# Mutating a minibinder against a bacterial response regulator

The starting design was a 67-residue minibinder with three strands and two helices, and its target was a response regulator transcription factor from a Chloroflexota bacterium. The binder's first strand paired with a target strand, while its helices rested on a largely hydrophobic surface nearby. Every structure and binding effect here was computed, and none was measured.

Target sequence: MPPLHILILARIPLVREGLRALLADERDFQVTALAPSDEMIDDILAQEPDALLLDVQVLEHAGWKLLDELRRALPTLTTLVVGDSAHDRRVARALTLGARGYLLRETSAEEMAHALRAAHSGIIALDPQIAATLLDIVHANESSREENETGADDLIEPLSERELDVLRLMTRGLANKQIASELFITEHTVKFHIRAILGKLGAANRTEAVTLGLQKGLVSL

Starting binder: SIFYANLSSDGALLIFDDKNGERRELVYPTVEEFKAAFDKARSQTDDELVFDLSDFFIAAFPEAWNQ

The predicted pose of the binder on its target:
Amino acid sequence: MPPLHILILARIPLVREGLRALLADERDFQVTALAPSDEMIDDILAQEPDALLLDVQVLEHAGWKLLDELRRALPTLTTLVVGDSAHDRRVARALTLGARGYLLRETSAEEMAHALRAAHSGIIALDPQIAATLLDIVHANESSREENETGADDLIEPLSERELDVLRLMTRGLANKQIASELFITEHTVKFHIRAILGKLGAANRTEAVTLGLQKGLVSL
Amino acid sequence: SIFYANLSSDGALLIFDDKNGERRELVYPTVEEFKAAFDKARSQTDDELVFDLSDFFIAAFPEAWNQ
């Protein structure tokens, strides 16, 4: 297998050589490290790299549009940004502009090499702190079980106007696709509302939600 | 450890460390199920970063996302 050509761009020599050294023992990599120039896109084109490891300070000096320009000029180039912090809006900006991942300078050599290989294959690679926010959101879908609006509370309930609209159409026996058409929303949005209705009513399934809605007087035939 | 994500017409695969530090895989068998997880998460938070991450997946996997 031919080696992956990794191009490193970093303004600060210590950062540039540090990143080169981290990857030096990877036998499947060919690593080139350059300082940024006024002709950066031409320099990158001339190197013909498989992946670009781009220090965040290059973006701060040259402008963040560089990522979008690279995506357009070199659509097969994989770019990973290396930053100094996981806790700022620069991470979100890099990802939105076309970076396939965001790593920290303190990322271990092994993990950086794995991230480069994964990103070259089309898989997104993210620093765990960024992913932790995403994972909390996904885990909330799986582990959140207690939003039960306790029975002591009045039934004046927390179903939104849109949720009531969906529940009424469920009571008429419409399928999700038909509900979506009737309300001028997507089937995806209908499924979201149905899940919310199930949670708020404490129903295990759609049929139980309809039954409870009728019993509680939230909807009528 | 680094979070990995892939999205294709066959759904989504996430590789991550759970709350106990164990390496896990989470599979959404369809793109629509993955999108539903994001929609639910957005309804439970007003964090702008969550919105930006949705735009990231749209930008990174446009063909799969538009299935």
């Amino acid at each position: 297998m031919p080696p992956l050509h990794i191009l490193i761009l970093a303004r600060i020599p210590l950062v540039r050589e540090g990143l080169r050294a981290l990857l030096a023992d990877e036998r499947d990599f060919q690593v080139t490290a350059l300082a940024p120039s006024d002709e950066m896109i031409d320099d990158i084109l001339a190197q013909e790299p498989d992946a670009l490891l781009l220090d965040v300070q290059v973006l701060e000096h040259a402008g963040w549009k560089l990522l979008d320009e690279l995506r357009r000029a070199l659509p097969t180039l994989t770019t990973l940004v290396v930053g100094d912090s996981a806790h700022d809006r620069r991470v979100a900006r890099a990802l939105t502009l076309g970076a396939r991942g965001y790593l920290l300078r303190e990322t271990s050599a092994e993990e950086m090499a794995h991230a480069l290989r994964a990103a070259h294959s089309g898989i997104i690679a993210l620093d765990p702190q960024i992913a932790a926010t995403l994972l909390d959101i996904v885990h909330a879908n799986e582990s959140s079980r207690e939003e039960n609006e306790t029975g002591a509370d009045d039934l004046i309930e927390p179903l939104s106007e849109r949720e009531l609209d969906v529940l009424r159409l469920m009571t008429r026996g419409l399928a999700n696709k038909q509900i979506a058409s009737e309300l001028f929303i997507t089937e995806h949005t209908v499924k979201f509302h149905i899940r919310a209705i199930l949670g708020k009513l404490g129903a295990a399934n759609r049929t139980e939600a309809v039954t409870l809605g009728l019993q509680k007087g939230l909807v009528s035939l | 450890s680094i979070f990995y994500a892939n999205l294709s017409s066959d759904g989504a695969l996430l590789i991550f460390d759970d709350k106990n530090g164990e390496r896990r895989e989470l599979v959404y068998p369809t793109v629509e199920e993955f999108k539903a997880a994001f929609d639910k998460a957005r309804s439970q938070t007003d964090d702008e970063l969550v919105f930006d991450l949705s735009d990231f997946f749209i930008a990174a996997f446009p063909e799969a996302w538009n299935q």

Residues numbered up to 67 belong to the binder, and all higher numbers to the target. Binder F3 and A5 made backbone hydrogen bonds with target L126 and I124, and F16, F38, F56 and F57 covered the surrounding patch. Each round mutated the template, meaning the best design so far.

## Round 1: F3M, F56W, A59N

F3 lay against L126, A131, L134 and L135, F56 touched L95 and I124, and A59 grazed R71 and T96. With the three mutations, predicted binding went down.

No reliable pose emerged. Reshaping both aromatic contacts may have spoiled the fit, but no single mutation could be blamed.

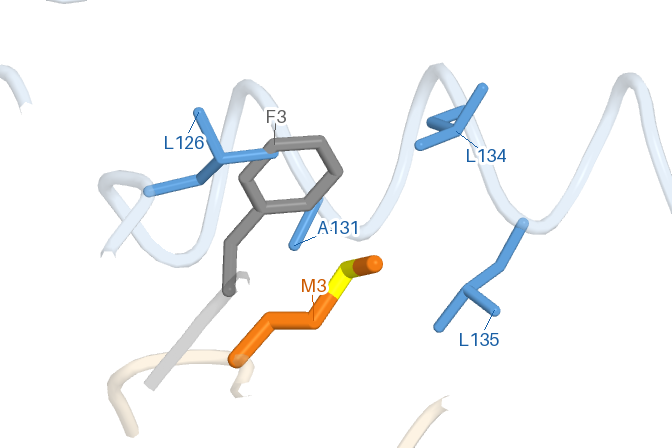
F3M near target L126, A131, L134 and L135, with the old side chain gray, the new one orange and target residues blue. Throughout, dashed lines are the polar contacts of just the one model drawn; the text goes by what most predictions agree on, which may be fewer bonds.

## Round 2: I2V, F16Q, F57Q

I2 touched E111 and A125, F16 rested on L135 and H139, and F57 met L134. Compared with the template, this set was predicted to reduce affinity.

The pose was again uncertain. Polar glutamines were probably poor substitutes for rings covering leucines, though I2V may have contributed.

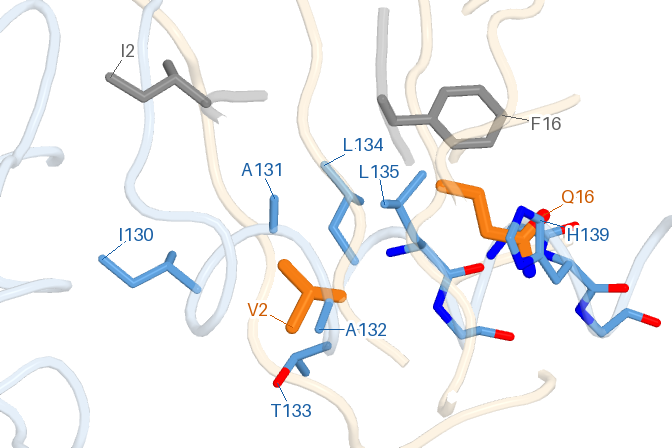
I2V and F16Q laid onto the earlier pose, with the target stretch from I130 to D136 and H139.

## Round 3: L49F

L49, in the second helix, only brushed A92 and T133. Carrying L49F, the binder formed a modelled interaction that roughly matched the template's.

The ring reached I130 and T133, while A60 lost touch with I124, perhaps an even trade. The template stayed.

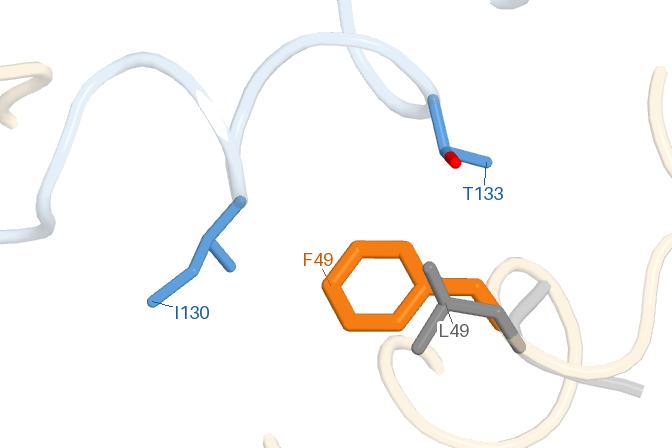
L49F with target I130 and T133, the old binder laid onto the new pose.

## Round 4: N6D, I15T, L49F

N6 sat against I123, I15 had no stable target contact, and L49 was still at the margin. Predicted binding rose sharply, and this design became the template.

The binder shifted, settling F49 against H87, D88, V91 and I130. D6 kept I123 and added a hydrogen bond to H188. Since L49F alone had changed little, its companions may have favored a pose that made better use of the ring.

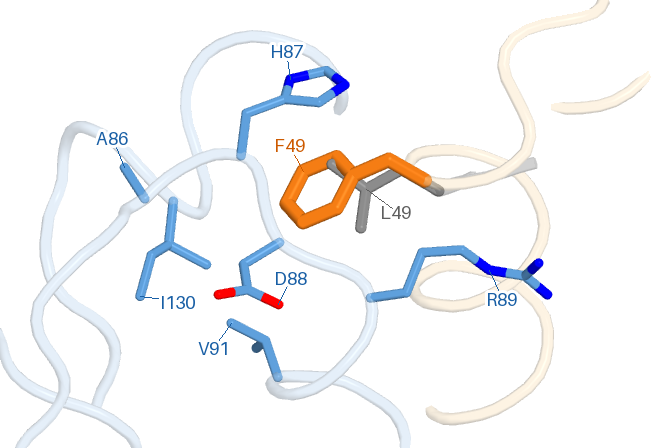
L49F among target H87, D88, V91 and I130, the old binder laid onto the new pose.

## Round 5: F49A

F49 now occupied the site formed by H87, D88, V91 and I130. F49A was predicted to reduce affinity greatly.

The variant had no dependable pose. Alanine's methyl group was presumably too small to fill the site, suggesting that the new pose relied on bulk there.

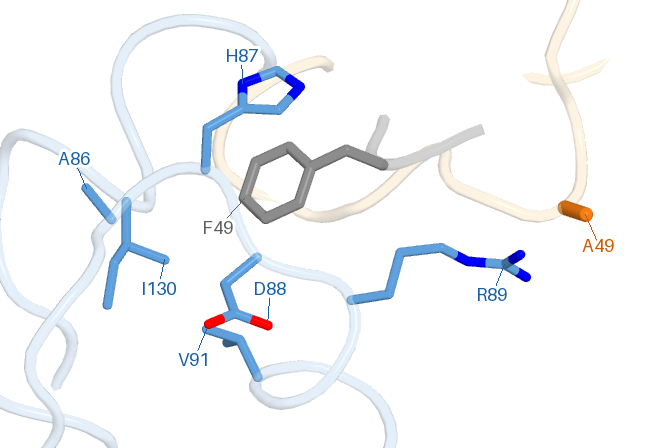
F49A laid onto the earlier pose, near target H87, D88, V91 and I130.

## Round 6: E25Y

E25, on the third strand, formed a salt bridge with R195. With tyrosine there, the computed interaction was far weaker than the template's.

Y25 only skimmed G199, the binder moved, and the contacts of L26 with E142 and Q44 with I137 disappeared. Losing the bridge may have mattered in this pose, or a rigid ring may have fitted badly.

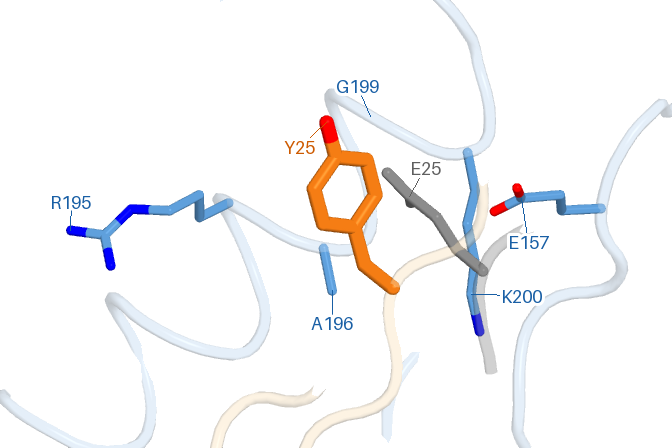
E25Y with target R195 and G199.

## Round 7: E33D

E33, in the first helix, lay near the similarly charged E157. With E33D, predicted binding stayed put, and so did the template.

The shorter aspartate made no lasting target contact, so any repulsion it relieved was probably minor.

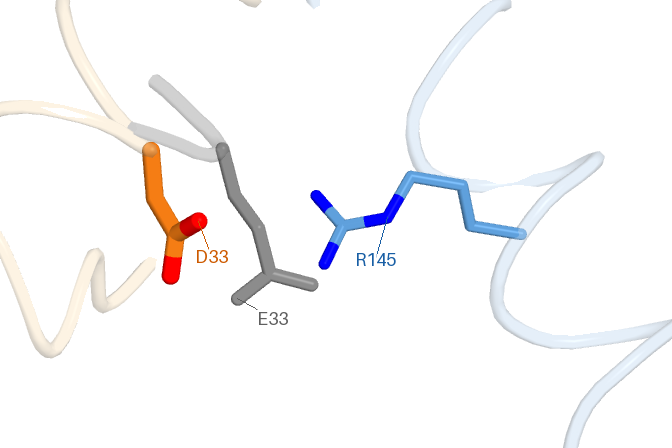
E33D with target R145.

## Round 8: F16L

F16 lay across L135 and H139 from the second strand. Relative to the template, F16L was expected to cut affinity severely.

No convincing pose remained. Leucine is hydrophobic too, so this site likely needed the breadth of a flat aromatic ring.

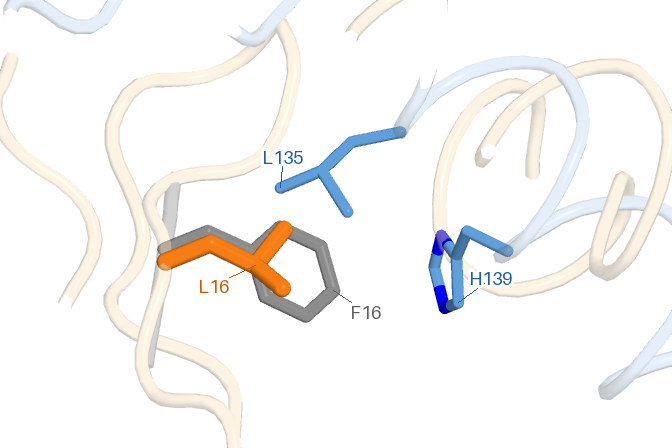
F16L laid onto the earlier pose, beside target L135 and H139.

## Round 9: S1G

The N-terminal S1 lightly touched E111 and P128. Carrying S1G, the binder was predicted to bind more strongly, and it became the template.

G1 made the same faint contacts. Farther off, D10 gained a backbone hydrogen bond to K191 while nearing the like-charged E187, and E22 met A204. The local contacts did not explain the gain.

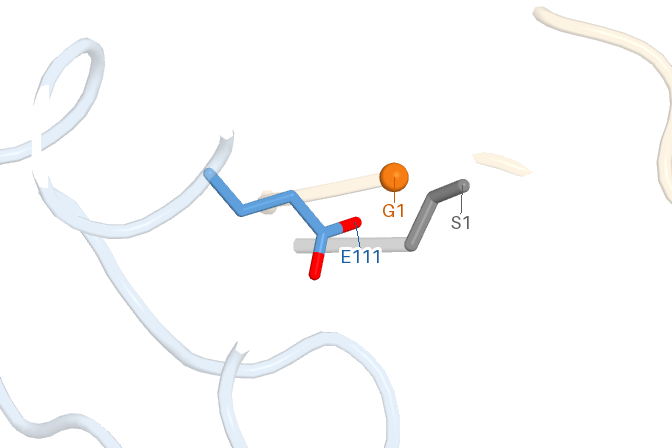
S1G beside target E111.

## Round 10: E22K

E22 touched A204 and sat close to another negative residue, E208. With the charge reversed, predicted binding fell.

K22 found no steady partner. The pose shifted, breaking backbone hydrogen bonds from D10 to K191 and R23 to N205, though Y4 and T45 gained contacts. The rearrangement may have cost more than the relieved repulsion was worth.

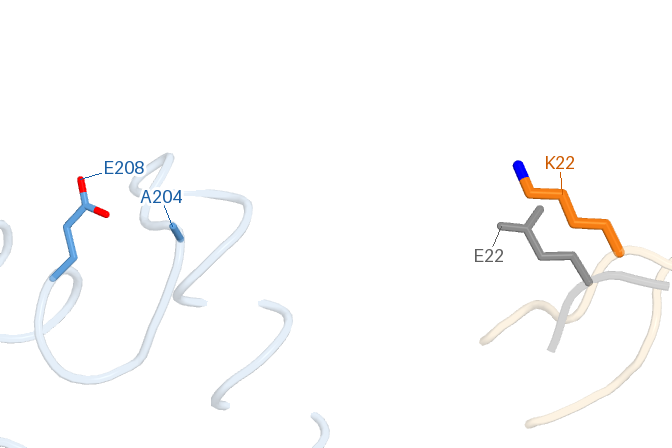
E22K with target A204 and E208.

## Round 11: R24Y, L26K, F57L

R24 touched H139 and A204, L26 met H139 and E142, and F57 covered I124, L126 and L134. Together, the mutations were predicted to lower affinity substantially.

The pose could not be trusted. Both neighbors of H139 on the third strand had changed and a hydrophobic contact had shrunk, so the cause remained open.

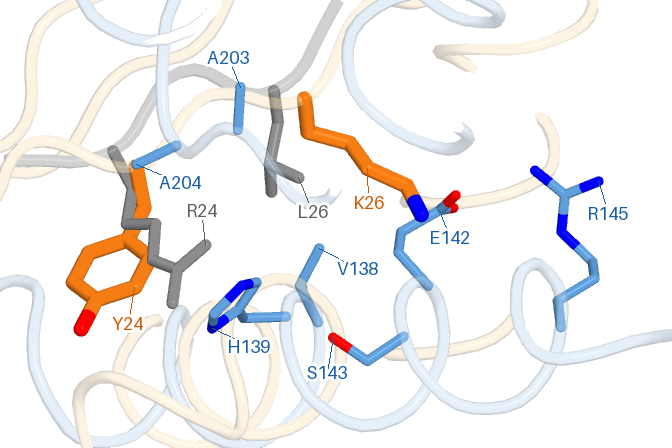
L26K and R24Y laid onto the earlier pose, near target H139, E142 and A204.

## Round 12: F16W, F51K, P62E

F16 still rested on L135 and H139, while F51 and P62 had no consistent target contacts. The modelled interaction was stronger than the template's, and all three mutations were carried forward.

W16 kept both contacts and hydrogen-bonded to D136, something an indole NH can do and phenylalanine cannot. F49 also reached R89, while E22 left A204. Tryptophan was the most plausible contributor, although it was never tested alone.

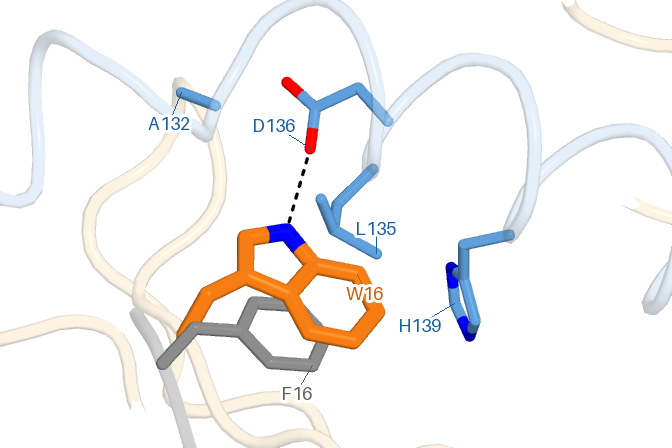
F16W with target L135, D136 and H139.

## Round 13: R23Y, F49Y, F56M

R23 had no steady contact, F49 sat among H87, D88, R89, V91 and I130, and F56 touched L95, T96 and I124. Predicted binding dropped steeply.

There was no credible pose. Burying a hydroxyl at position 49 or losing the ring at 56 could each have been costly, and R23Y could not be ruled out.

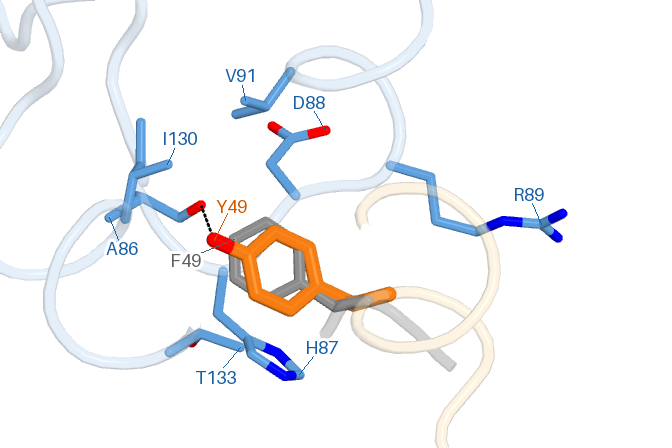
F49Y with target H87, D88, R89, V91 and I130.

## Round 14: F3L, Y4P, K40E

F3 paired with L126 and also touched A131 and L135. Y4 lay on A118, I123 and A125, and K40 met N141. This combination was predicted to weaken affinity greatly.

L3 kept the backbone bond but packed only against A131, and P4 hardly reached I123 and I124. E40 gained a salt bridge to R145. Proline was the likeliest culprit, since it removes the ring and suits strands poorly.

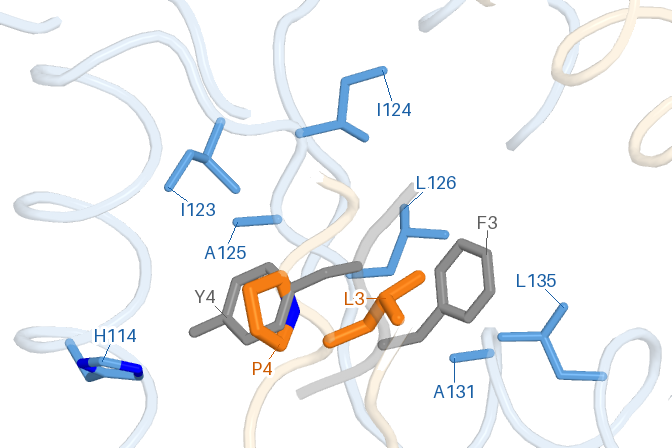
F3L and Y4P near target I123, I124, L126, A131 and L135.

## Round 15: F3L

This time F3, which touched L126, A131 and L135, changed alone. The computed interaction about equalled that of the template, which was retained.

L3 preserved those contacts and the backbone bond, so leucine apparently sufficed. That pointed to Y4P, K40E or the combination as the trouble in round 14.

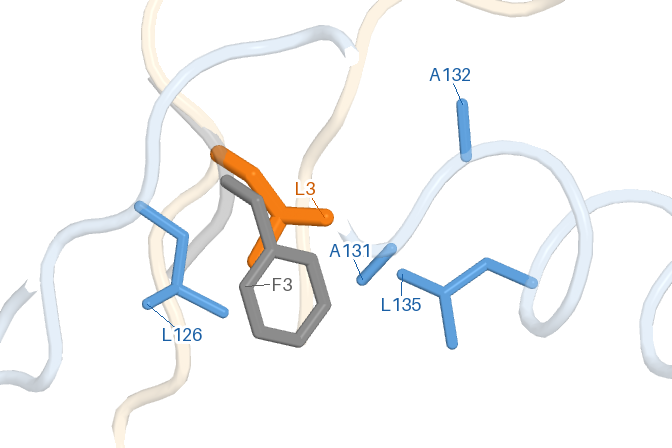
F3L with target L126, A131 and L135.

## Round 16: T15I

T15, on the second strand, made no regular contact with the target. With isoleucine restored, predicted binding held level, and the template kept threonine.

I15 found no partner either. By inference, round 4's gain owed more to N6D alongside L49F than to I15T.

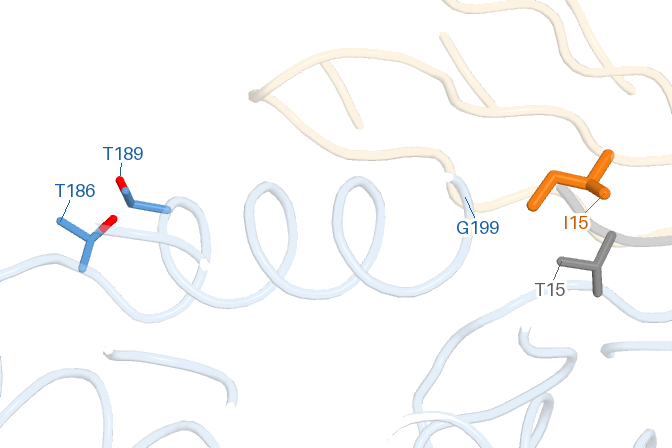
T15I with target T186, T189 and G199.

## Round 17: E25R, E48K, F57L

E25 now rested on H188, E48 touched R89, and F57 covered I124, L126 and L134. The set was predicted to preserve affinity, and it was not adopted.

The pose shifted, leaving R25 brushing I156, K48 free and L57 just reaching L134. D52 lost its salt bridge to R89. The contacts did not explain this tolerance, but neither E25 nor F57 appeared indispensable.

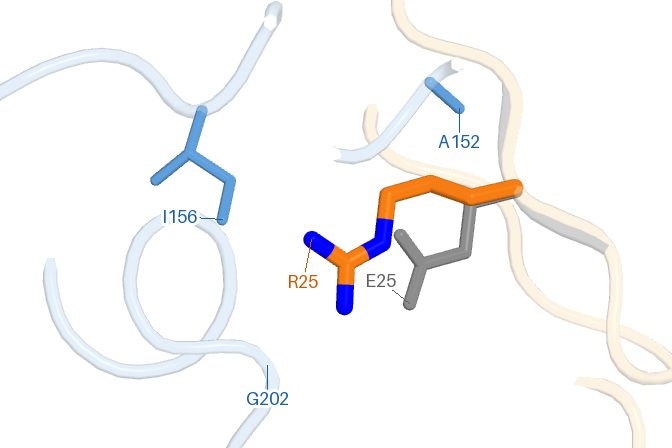
E25R with target A152, I156 and G202, the old binder laid onto the new pose.

## The final design

The best design came from round 12 and carried S1G, N6D, I15T, F16W, L49F, F51K and P62E. It had a confidently modelled interface and was predicted to bind far better than the start.

Final binder: GIFYADLSSDGALLTWDDKNGERRELVYPTVEEFKAAFDKARSQTDDEFVKDLSDFFIAAFEEAWNQ

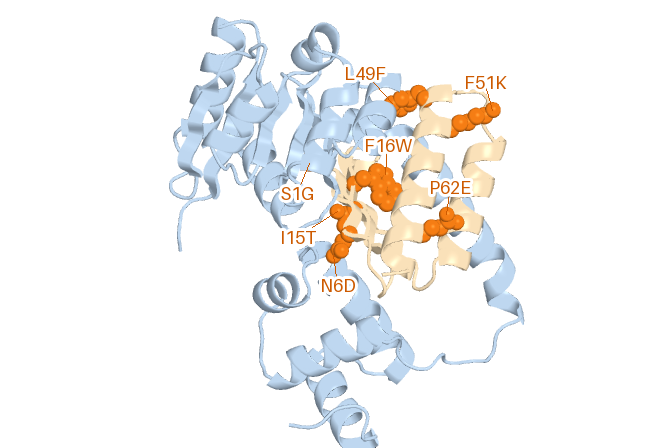
The final complex, with the target pale blue, the binder pale orange and the mutated side chains as orange spheres.

## What this target wants

The predictions favored a binder strand paired with target I124 and L126, with phenylalanine or leucine at position 3 and Y4 lying over A118, I123 and A125. Around it, hydrophobic F38, L53, F56 and F57 covered L95, I124 and L134, although position 57 accepted leucine in one combination.

The clearest preferences were a broad aromatic at 16, against L135 and H139, and a bulky hydrophobe at 49, against V91 and I130. The best design used tryptophan, which also bonded to D136, and phenylalanine, which paid off in the company of D6. Glycine was favored at position 1 for unclear reasons.

The models argued against shrinking 16 or 49, placing tyrosine at 25 or lysine at 22 and, less certainly, putting proline in the pairing strand or polar residues on the hydrophobic patch. Charge complementarity alone was a poor guide to predicted binding.